Researcher: The target is an HPr domain-containing protein from candidate-phyla bacteria, possibly just one domain of it, and the binder is a nanobody.

Target sequence: MIREKITILNENGLHALPASRFVRLAEKFKSDVTIAKDDVEVSGKSIMGILTLACEKGSKVVLTTSGDDEEKAMNALRKILEGQD

Starting nanobody: EVQLVESGGGLVKPGGSLRLSCAASGFTFSDYSMAWFRQAPGKEREFVSAILTDGDPARARSVKGRFTISRDNAKNSLYLQMNSLRAEDTAVYYCAAVENLLNLLRPEAQEYWGQGTLVTVSS

The two are predicted to dock like this:
């Protein structure tokens, strides 16, 4: 299990398109994926769940990956959160 | 007419379990995300858990691993299984039907509430 605190850096936060990209990528990994903000946790494979967090640029989240491909999942998903999507 | 009726509260010792139910009517239950909130004496109402229309949960980290939310769309019912109860879980628990997903976590934004069911965790 890998757990990282990540600051969202892209201008659009984790809305619409970045949220869709995150979920599509997360679904490709076998690992469980969770993302949390402000003491509320949702599945990283749920587009509706991610949207409920209302993440903006500068939001601090905790990303957790757990499973056989947990390192690959963390590395790939961190790039979306820290990218310019 | 929208109605939400909570039940299943009671007095339980720390470490115990309770199962809350919420019977819903007056709307198409399967089209709504459903949530549990709670309010302890002297505190503001706070988010506990939700089950979204895609079946995935959202949960407060304080209840992770202890509370499990579920729904039965055929029975228009929402459930909260509460295990490993602690004194700080003492509160009135409320069911809500979520009209705006972006406000899921905000008690002040919810339009429809049940009457609440009291859960007391005490030695």
């Amino acid at each position: 299990m890998i757990r990282e605190k990540i600051t969202i850096l892209n201008e659009n936060g984790l809305h619409a398109l970045p949220a869709s990209r995150f979920v599509r990528l997360a679904e490709k990994f076998k690992s469980d994926v969770t993302i949390a903000k402000d003491d509320v946790e949702v599945s990283g494979k749920s587009i509706m769940g991610i949207l409920t967090l209302a993440c903006e640029k500068g939001s601090k989240v905790v990303l957790t990956t757990s499973g056989d491909d947990e390192e690959k999942a963390m590395n790939a998903l961190r790039k979306i959160l820290e990218g310019q999507d | 007419e929208v109605q939400l009726v909570e039940s299943g509260g009671g007095l339980v010792k720390p470490g115990g379990s309770l199962r809350l139910s919420c019977a819903a009517s007056g709307f198409t239950f399967s089209d709504y995300s459903m949530a549990w909130f709670r309010q302890a004496p002297g505190k503001e109402r706070e988010f506990v858990s939700a089950i979204l229309t895609d079946g995935d949960p959202a949960r407060a980290r304080s209840v992770k691993g202890r509370f499990t939310i579920s729904r039965d769309n055929a029975k228009n019912s929402l459930y909260l299984q509460m295990n490993s109860l602690r004194a700080e879980d003492t509160a009135v628990y409320y069911c809500a039907a979520v009209e705006n997903l972006l406000n899921l976590l905000r008690p002040e934004a919810q339009e429809y509430w049940g009457q609440g069911t009291l859960v007391t965790v005490s030695s």

Where do they meet?

Modeller: The site spans a target strand carrying V40 and E41, the loop residue S46, and a helical patch around M48 and T52. Numbering is sequential along each chain, not by antibody convention. All structures and binding effects here are computed predictions rather than measurements.

Researcher: What do T53R, P57T and R59Y do together in CDR2?

Modeller: Computed binding goes down, so the start remains the incumbent, our best design so far. Binder R59 had a backbone hydrogen bond and a salt bridge with target E41, while the other two sat at the margin. The variant cannot be placed reliably, and no single substitution can take the blame.

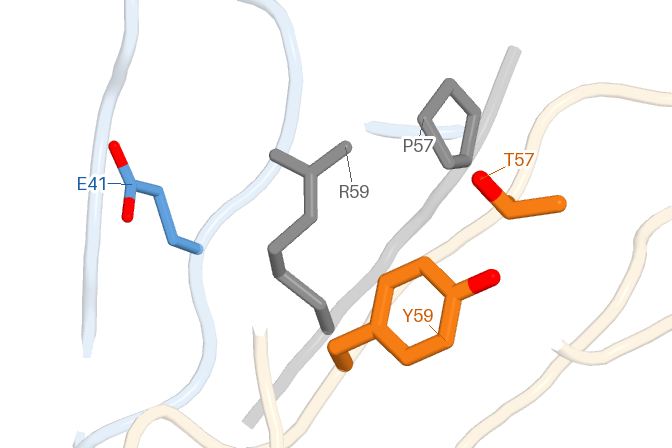
R59Y and P57T near target E41, with old side chains gray, new ones orange and target residues blue. Only one of the repeated predictions is pictured each time, with dashes for its possible hydrogen bonds; the text counts only contacts that most of the models share.

Researcher: And D56S, also in CDR2?

Modeller: Computed binding goes up, and this becomes the incumbent. The aspartate hydrogen-bonded to target S46 and rested against it; serine only grazes target S43 and S46. Reduced contact doesn't explain the gain, though removing a charge near binder D54 may help.

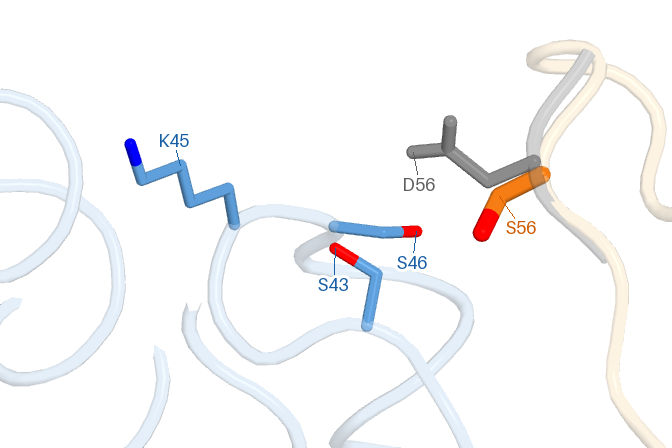
D56S beside target S43, K45 and S46.

Researcher: What if P57T alone is added?

Modeller: Computed binding holds about level, so proline stays. Either residue skims target E41, V42 and S43, suggesting that the ring contributes little. Binder T53 loses its packing against target M48 without evident cost.

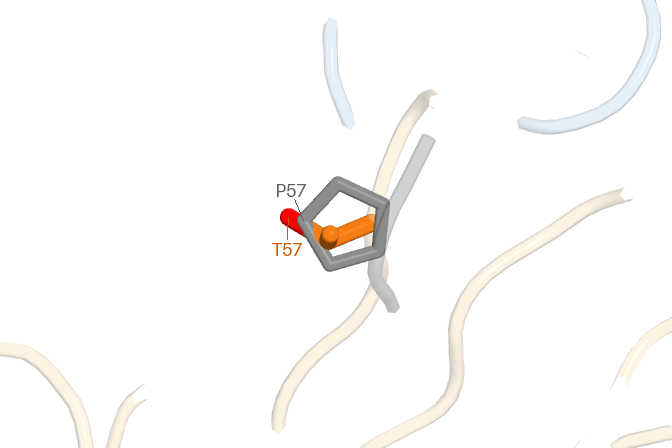
P57T, with no target residue near enough to draw.

Researcher: How about T53L, D54L and P57I in CDR2?

Modeller: They send computed binding far down. Binder T53 and D54 lay against target M48, and D54 hydrogen-bonded to target S46. Leucine's side chain cannot make that bond, a possible cause, but there is no dependable structure to check.

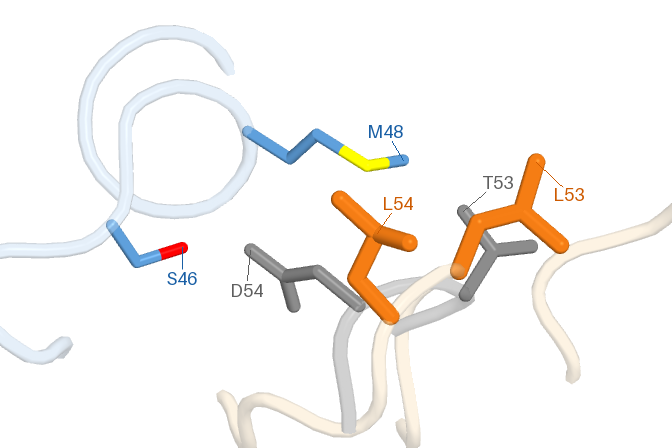
D54L and T53L with target S46 and M48.

Researcher: What does S33P do in CDR1?

Modeller: Computed binding is essentially unchanged, and the incumbent stands. Serine brushed target M48 and proline makes no lasting contact, so that touch seems dispensable.

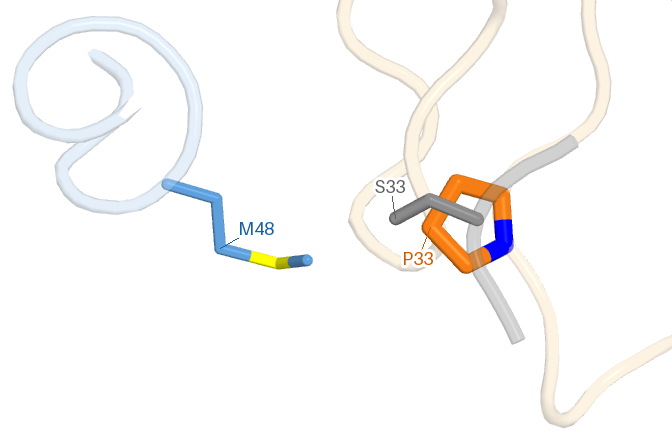
S33P near target M48.

Researcher: And D54P in CDR2, with L101P and L105Y in CDR3?

Modeller: Computed binding drops steeply. Besides D54's contacts, this puts at risk binder L101's packing against target M48 and T52, and binder L105's against target V40. Prolines could distort the loops, but no credible complex emerges to show it.

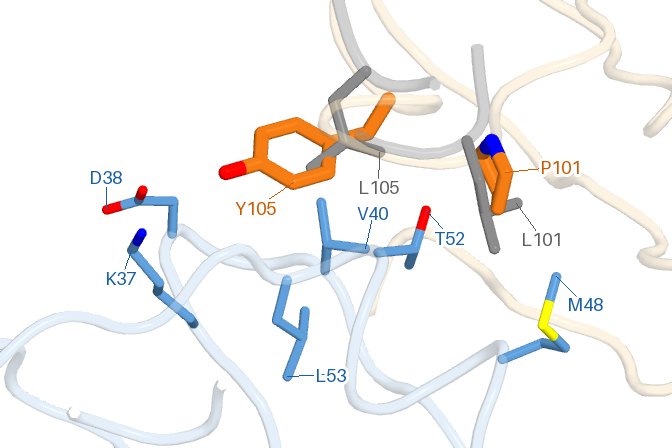
L105Y and L101P with target K37, D38, V40, M48, T52 and L53.

Researcher: What about R59A in CDR2?

Modeller: That takes computed binding down. Alanine keeps the backbone hydrogen bond to target E41 but loses the salt bridge, which suggests that arginine's positive charge is useful opposite this glutamate.

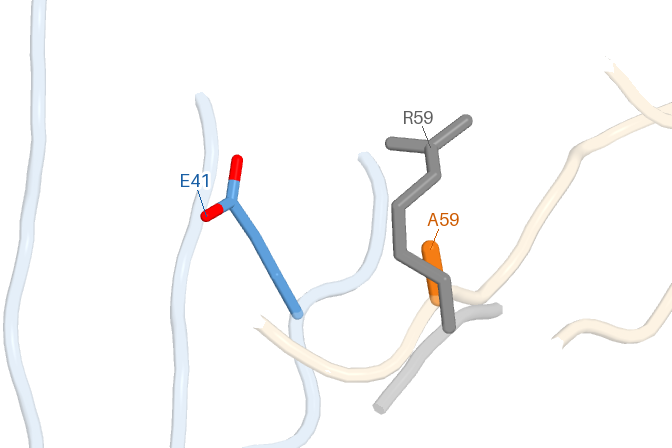
R59A opposite target E41.

Researcher: Suppose P57T and R59Y come with N100D in CDR3.

Modeller: Computed binding goes down sharply, and the nanobody's placement becomes uncertain. Tyrosine cannot supply the salt bridge to target E41. Binder N100 had no stable target contact, so the old contacts don't reveal what its replacement adds.

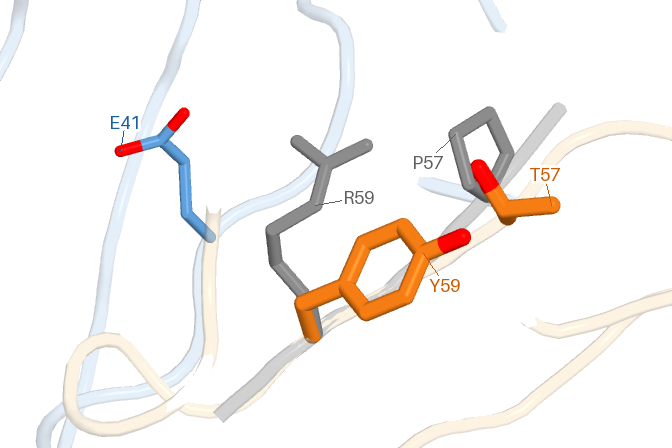
R59Y and P57T beside target E41.

Researcher: How does L52I fare in CDR2?

Modeller: There is little change in computed binding, so leucine is retained. Both isomers nestle against target M48, apparently offering similar nonpolar surface, although binder T53 loses its packing there.

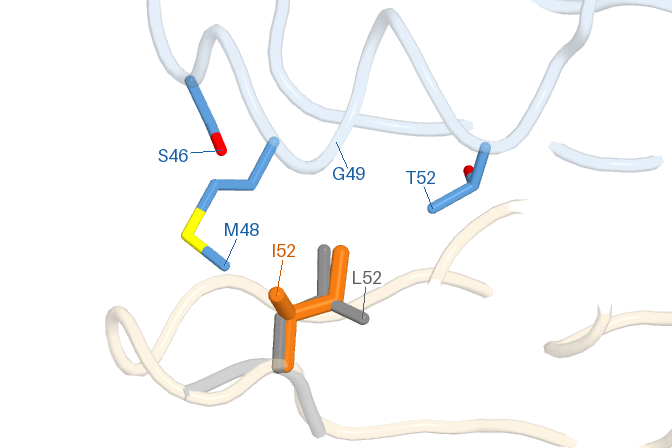
L52I among target S46, M48, G49 and T52.

Researcher: And D54G in CDR2, plus L102I and L105E in CDR3?

Modeller: Computed binding falls a long way, leaving no trustworthy arrangement. Glycine removes the side chain that bonded to target S46, and glutamate puts charge where leucine met the nonpolar target V40; either could hurt. Binder L102 had only grazed target L51.

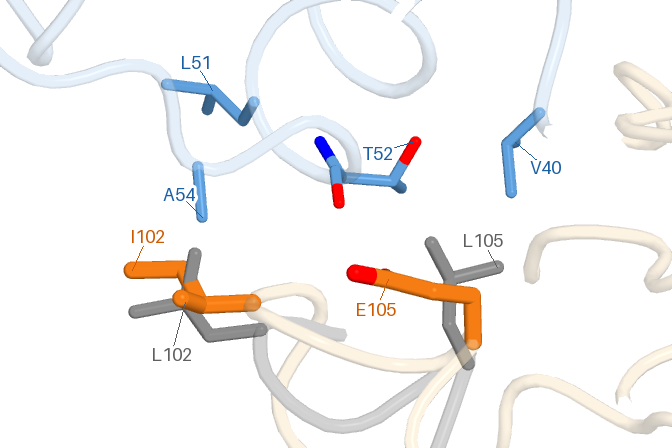
L105E and L102I with target V40, L51, T52 and A54.

Researcher: What does R59Y do by itself?

Modeller: Computed binding goes down. As with alanine, losing the charge that paired with target E41 is a plausible reason. Here the structure is too uncertain to say whether the backbone bond survives.

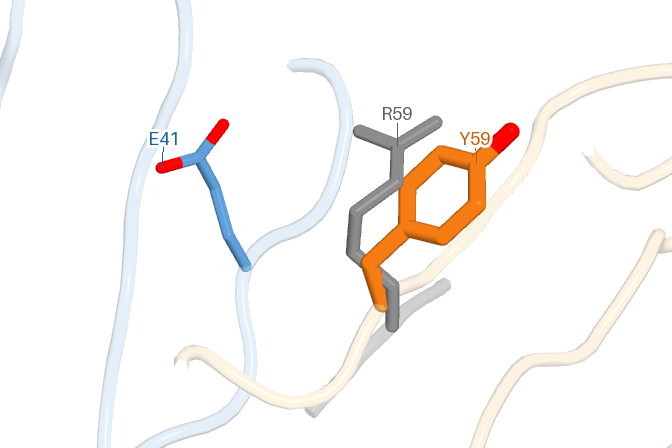
R59Y facing target E41.

Researcher: And L102M in CDR3?

Modeller: Computed binding stays about the same, as does the incumbent. A faint touch on target L51 gives way to packing against target A54, with no apparent net benefit.

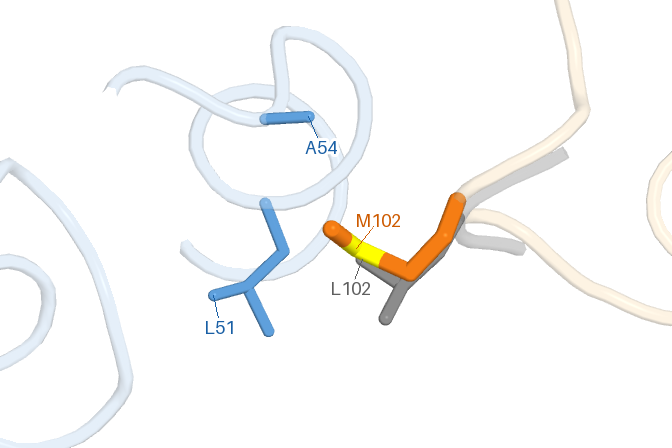
L102M near target L51 and A54.

Researcher: What happens with D54N in CDR2?

Modeller: Computed binding goes far down, with no reliable docking. Aspartate hydrogen-bonded to target S46 and leaned on target M48. Asparagine is similar in size but neutral, so the carboxylate's charge or its two accepting oxygens probably matter.

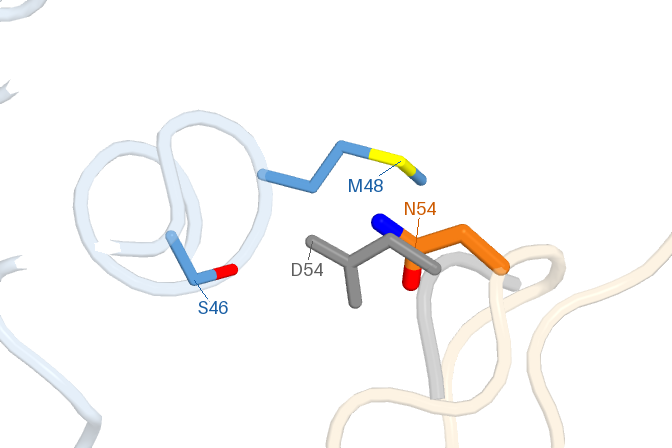
D54N beside target S46 and M48.

Researcher: How about L52T, S56M and R59F, all in CDR2?

Modeller: The result is a large fall in computed binding. Threonine offers target M48 less nonpolar surface, methionine adds bulk near target S43 and S46, and phenylalanine has no charge for target E41. These remain possibilities, since the new contacts are unresolved.

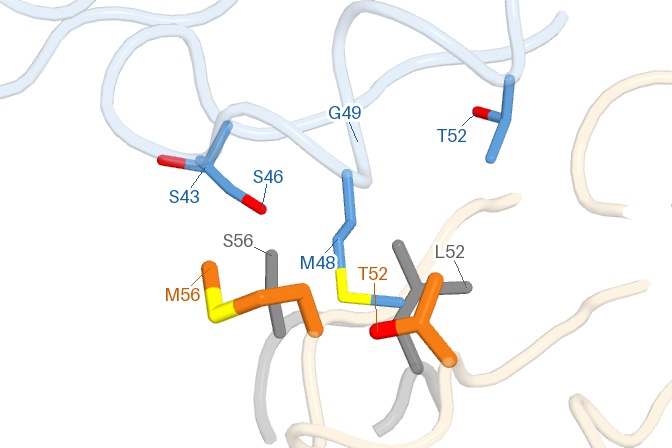
L52T and S56M with target S43, S46, M48, G49 and T52.

Researcher: And L52W and R59F in CDR2, with L102W in CDR3?

Modeller: Computed binding again drops heavily, without a convincing complex. Tryptophans may crowd target M48 and L51, where leucines fitted, and the charge opposite target E41 is gone too. The effects can't be separated.

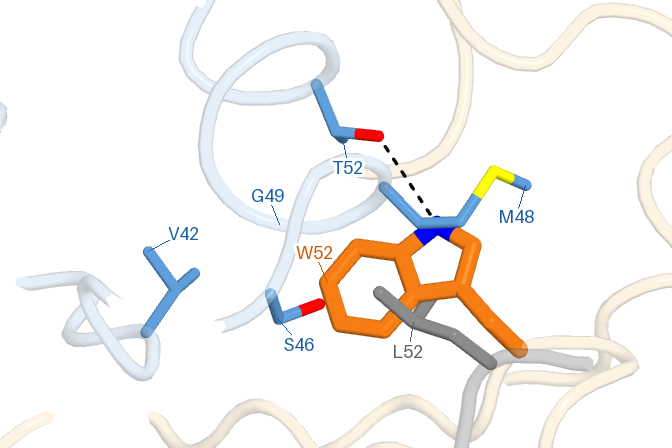
L52W among target V42, S46, M48, G49 and T52.

Researcher: What does L104V do in CDR3?

Modeller: Computed binding goes up greatly, and the new incumbent carries D56S and L104V. Both side chains sit against target T52, while binder T53 loses its packing on target M48. The shorter, branched valine may fit more comfortably, but the contacts alone don't explain so large a gain.

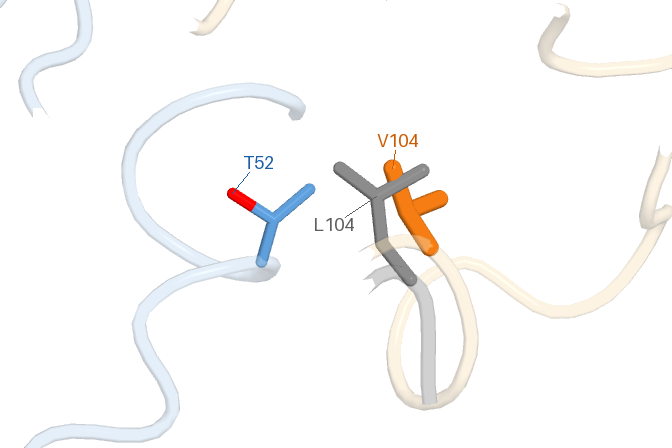
L104V next to target T52.

Researcher: And A58H in CDR2?

Modeller: It drives computed binding far down. Alanine lightly touched target V40, E41 and V42. Histidine may be too bulky to lie along that strand, though its position cannot be established.

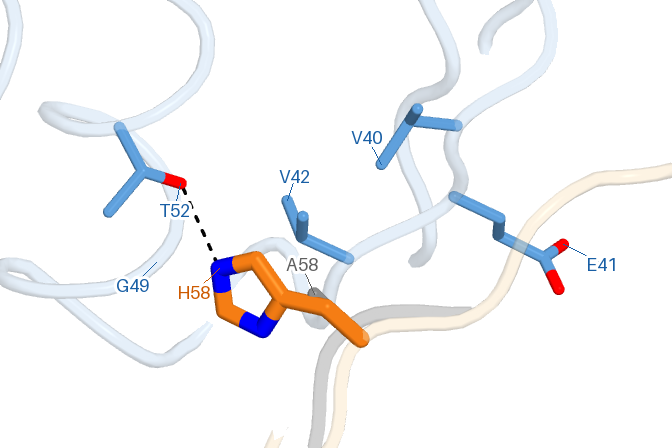
A58H with target V40, E41, V42, G49 and T52.

Researcher: What about D31S in CDR1, P57V in CDR2 and L101F in CDR3?

Modeller: Computed binding goes up, and all three are kept. Binder position 31 still makes no stable contact, and 57 still skims the target strand. Phenylalanine retains leucine's contacts with target M48 and T52 and also reaches target L51. Binder L102 now packs against that L51 too, and binder L105 against target T52, while binder L52 leaves that threonine and binder D54 loses its hydrogen bond to target S46. Broader nonpolar packing may outweigh those losses, but no substitution is isolated.

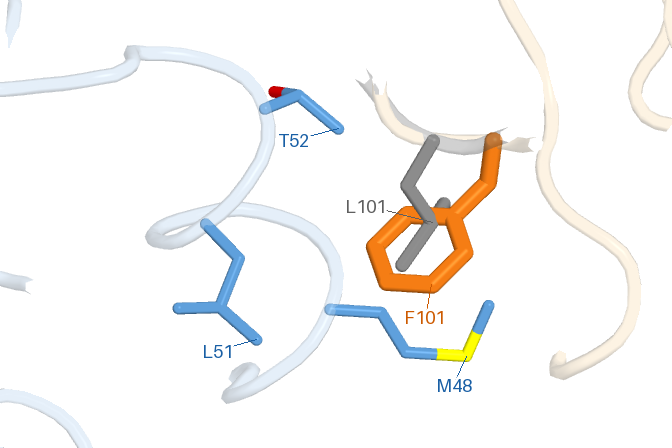
L101F with target M48, L51 and T52.

Researcher: Which design is best overall?

Modeller: That one, with D31S, D56S, P57V, L101F and L104V. Its computed binding is far above the start's, and its interface is predicted with confidence.

Its sequence: EVQLVESGGGLVKPGGSLRLSCAASGFTFSSYSMAWFRQAPGKEREFVSAILTDGSVARARSVKGRFTISRDNAKNSLYLQMNSLRAEDTAVYYCAAVENFLNVLRPEAQEYWGQGTLVTVSS

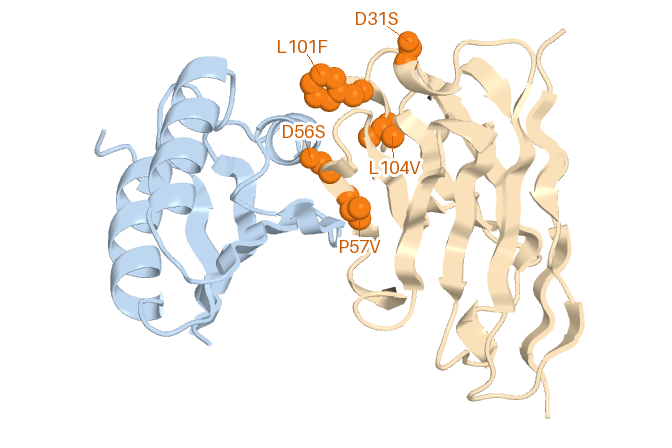
The whole complex, with the target pale blue, the binder pale orange and side chains that differ from the start as orange spheres.

Researcher: So what does this target want from a binder?

Modeller: The predictions favor nonpolar side chains over target M48, L51 and T52, supplied by binder L52, F101, L102, V104 and L105, with valine clearly preferred to leucine at 104. Binder L105 and framework F47 cover target V40.

Alongside, they favor backbone pairing, from binder R59 to target E41 and binder R61 to target D39, with positive charge nearby. Arginine is the best residue tried at binder 59, although in the final model the salt bridges to target E41 come from framework R61 and K64. Near target S46 they favor binder D54 and S56, with the serine ending up as its hydrogen-bond partner and the aspartate resting on target M48.

They argue against asparagine at binder 54, histidine at 58, and alanine or tyrosine at 59. Prolines at 54 and 101, tryptophans at 52 and 102, and charge at 105 also look risky, though that evidence comes only from combined substitutions.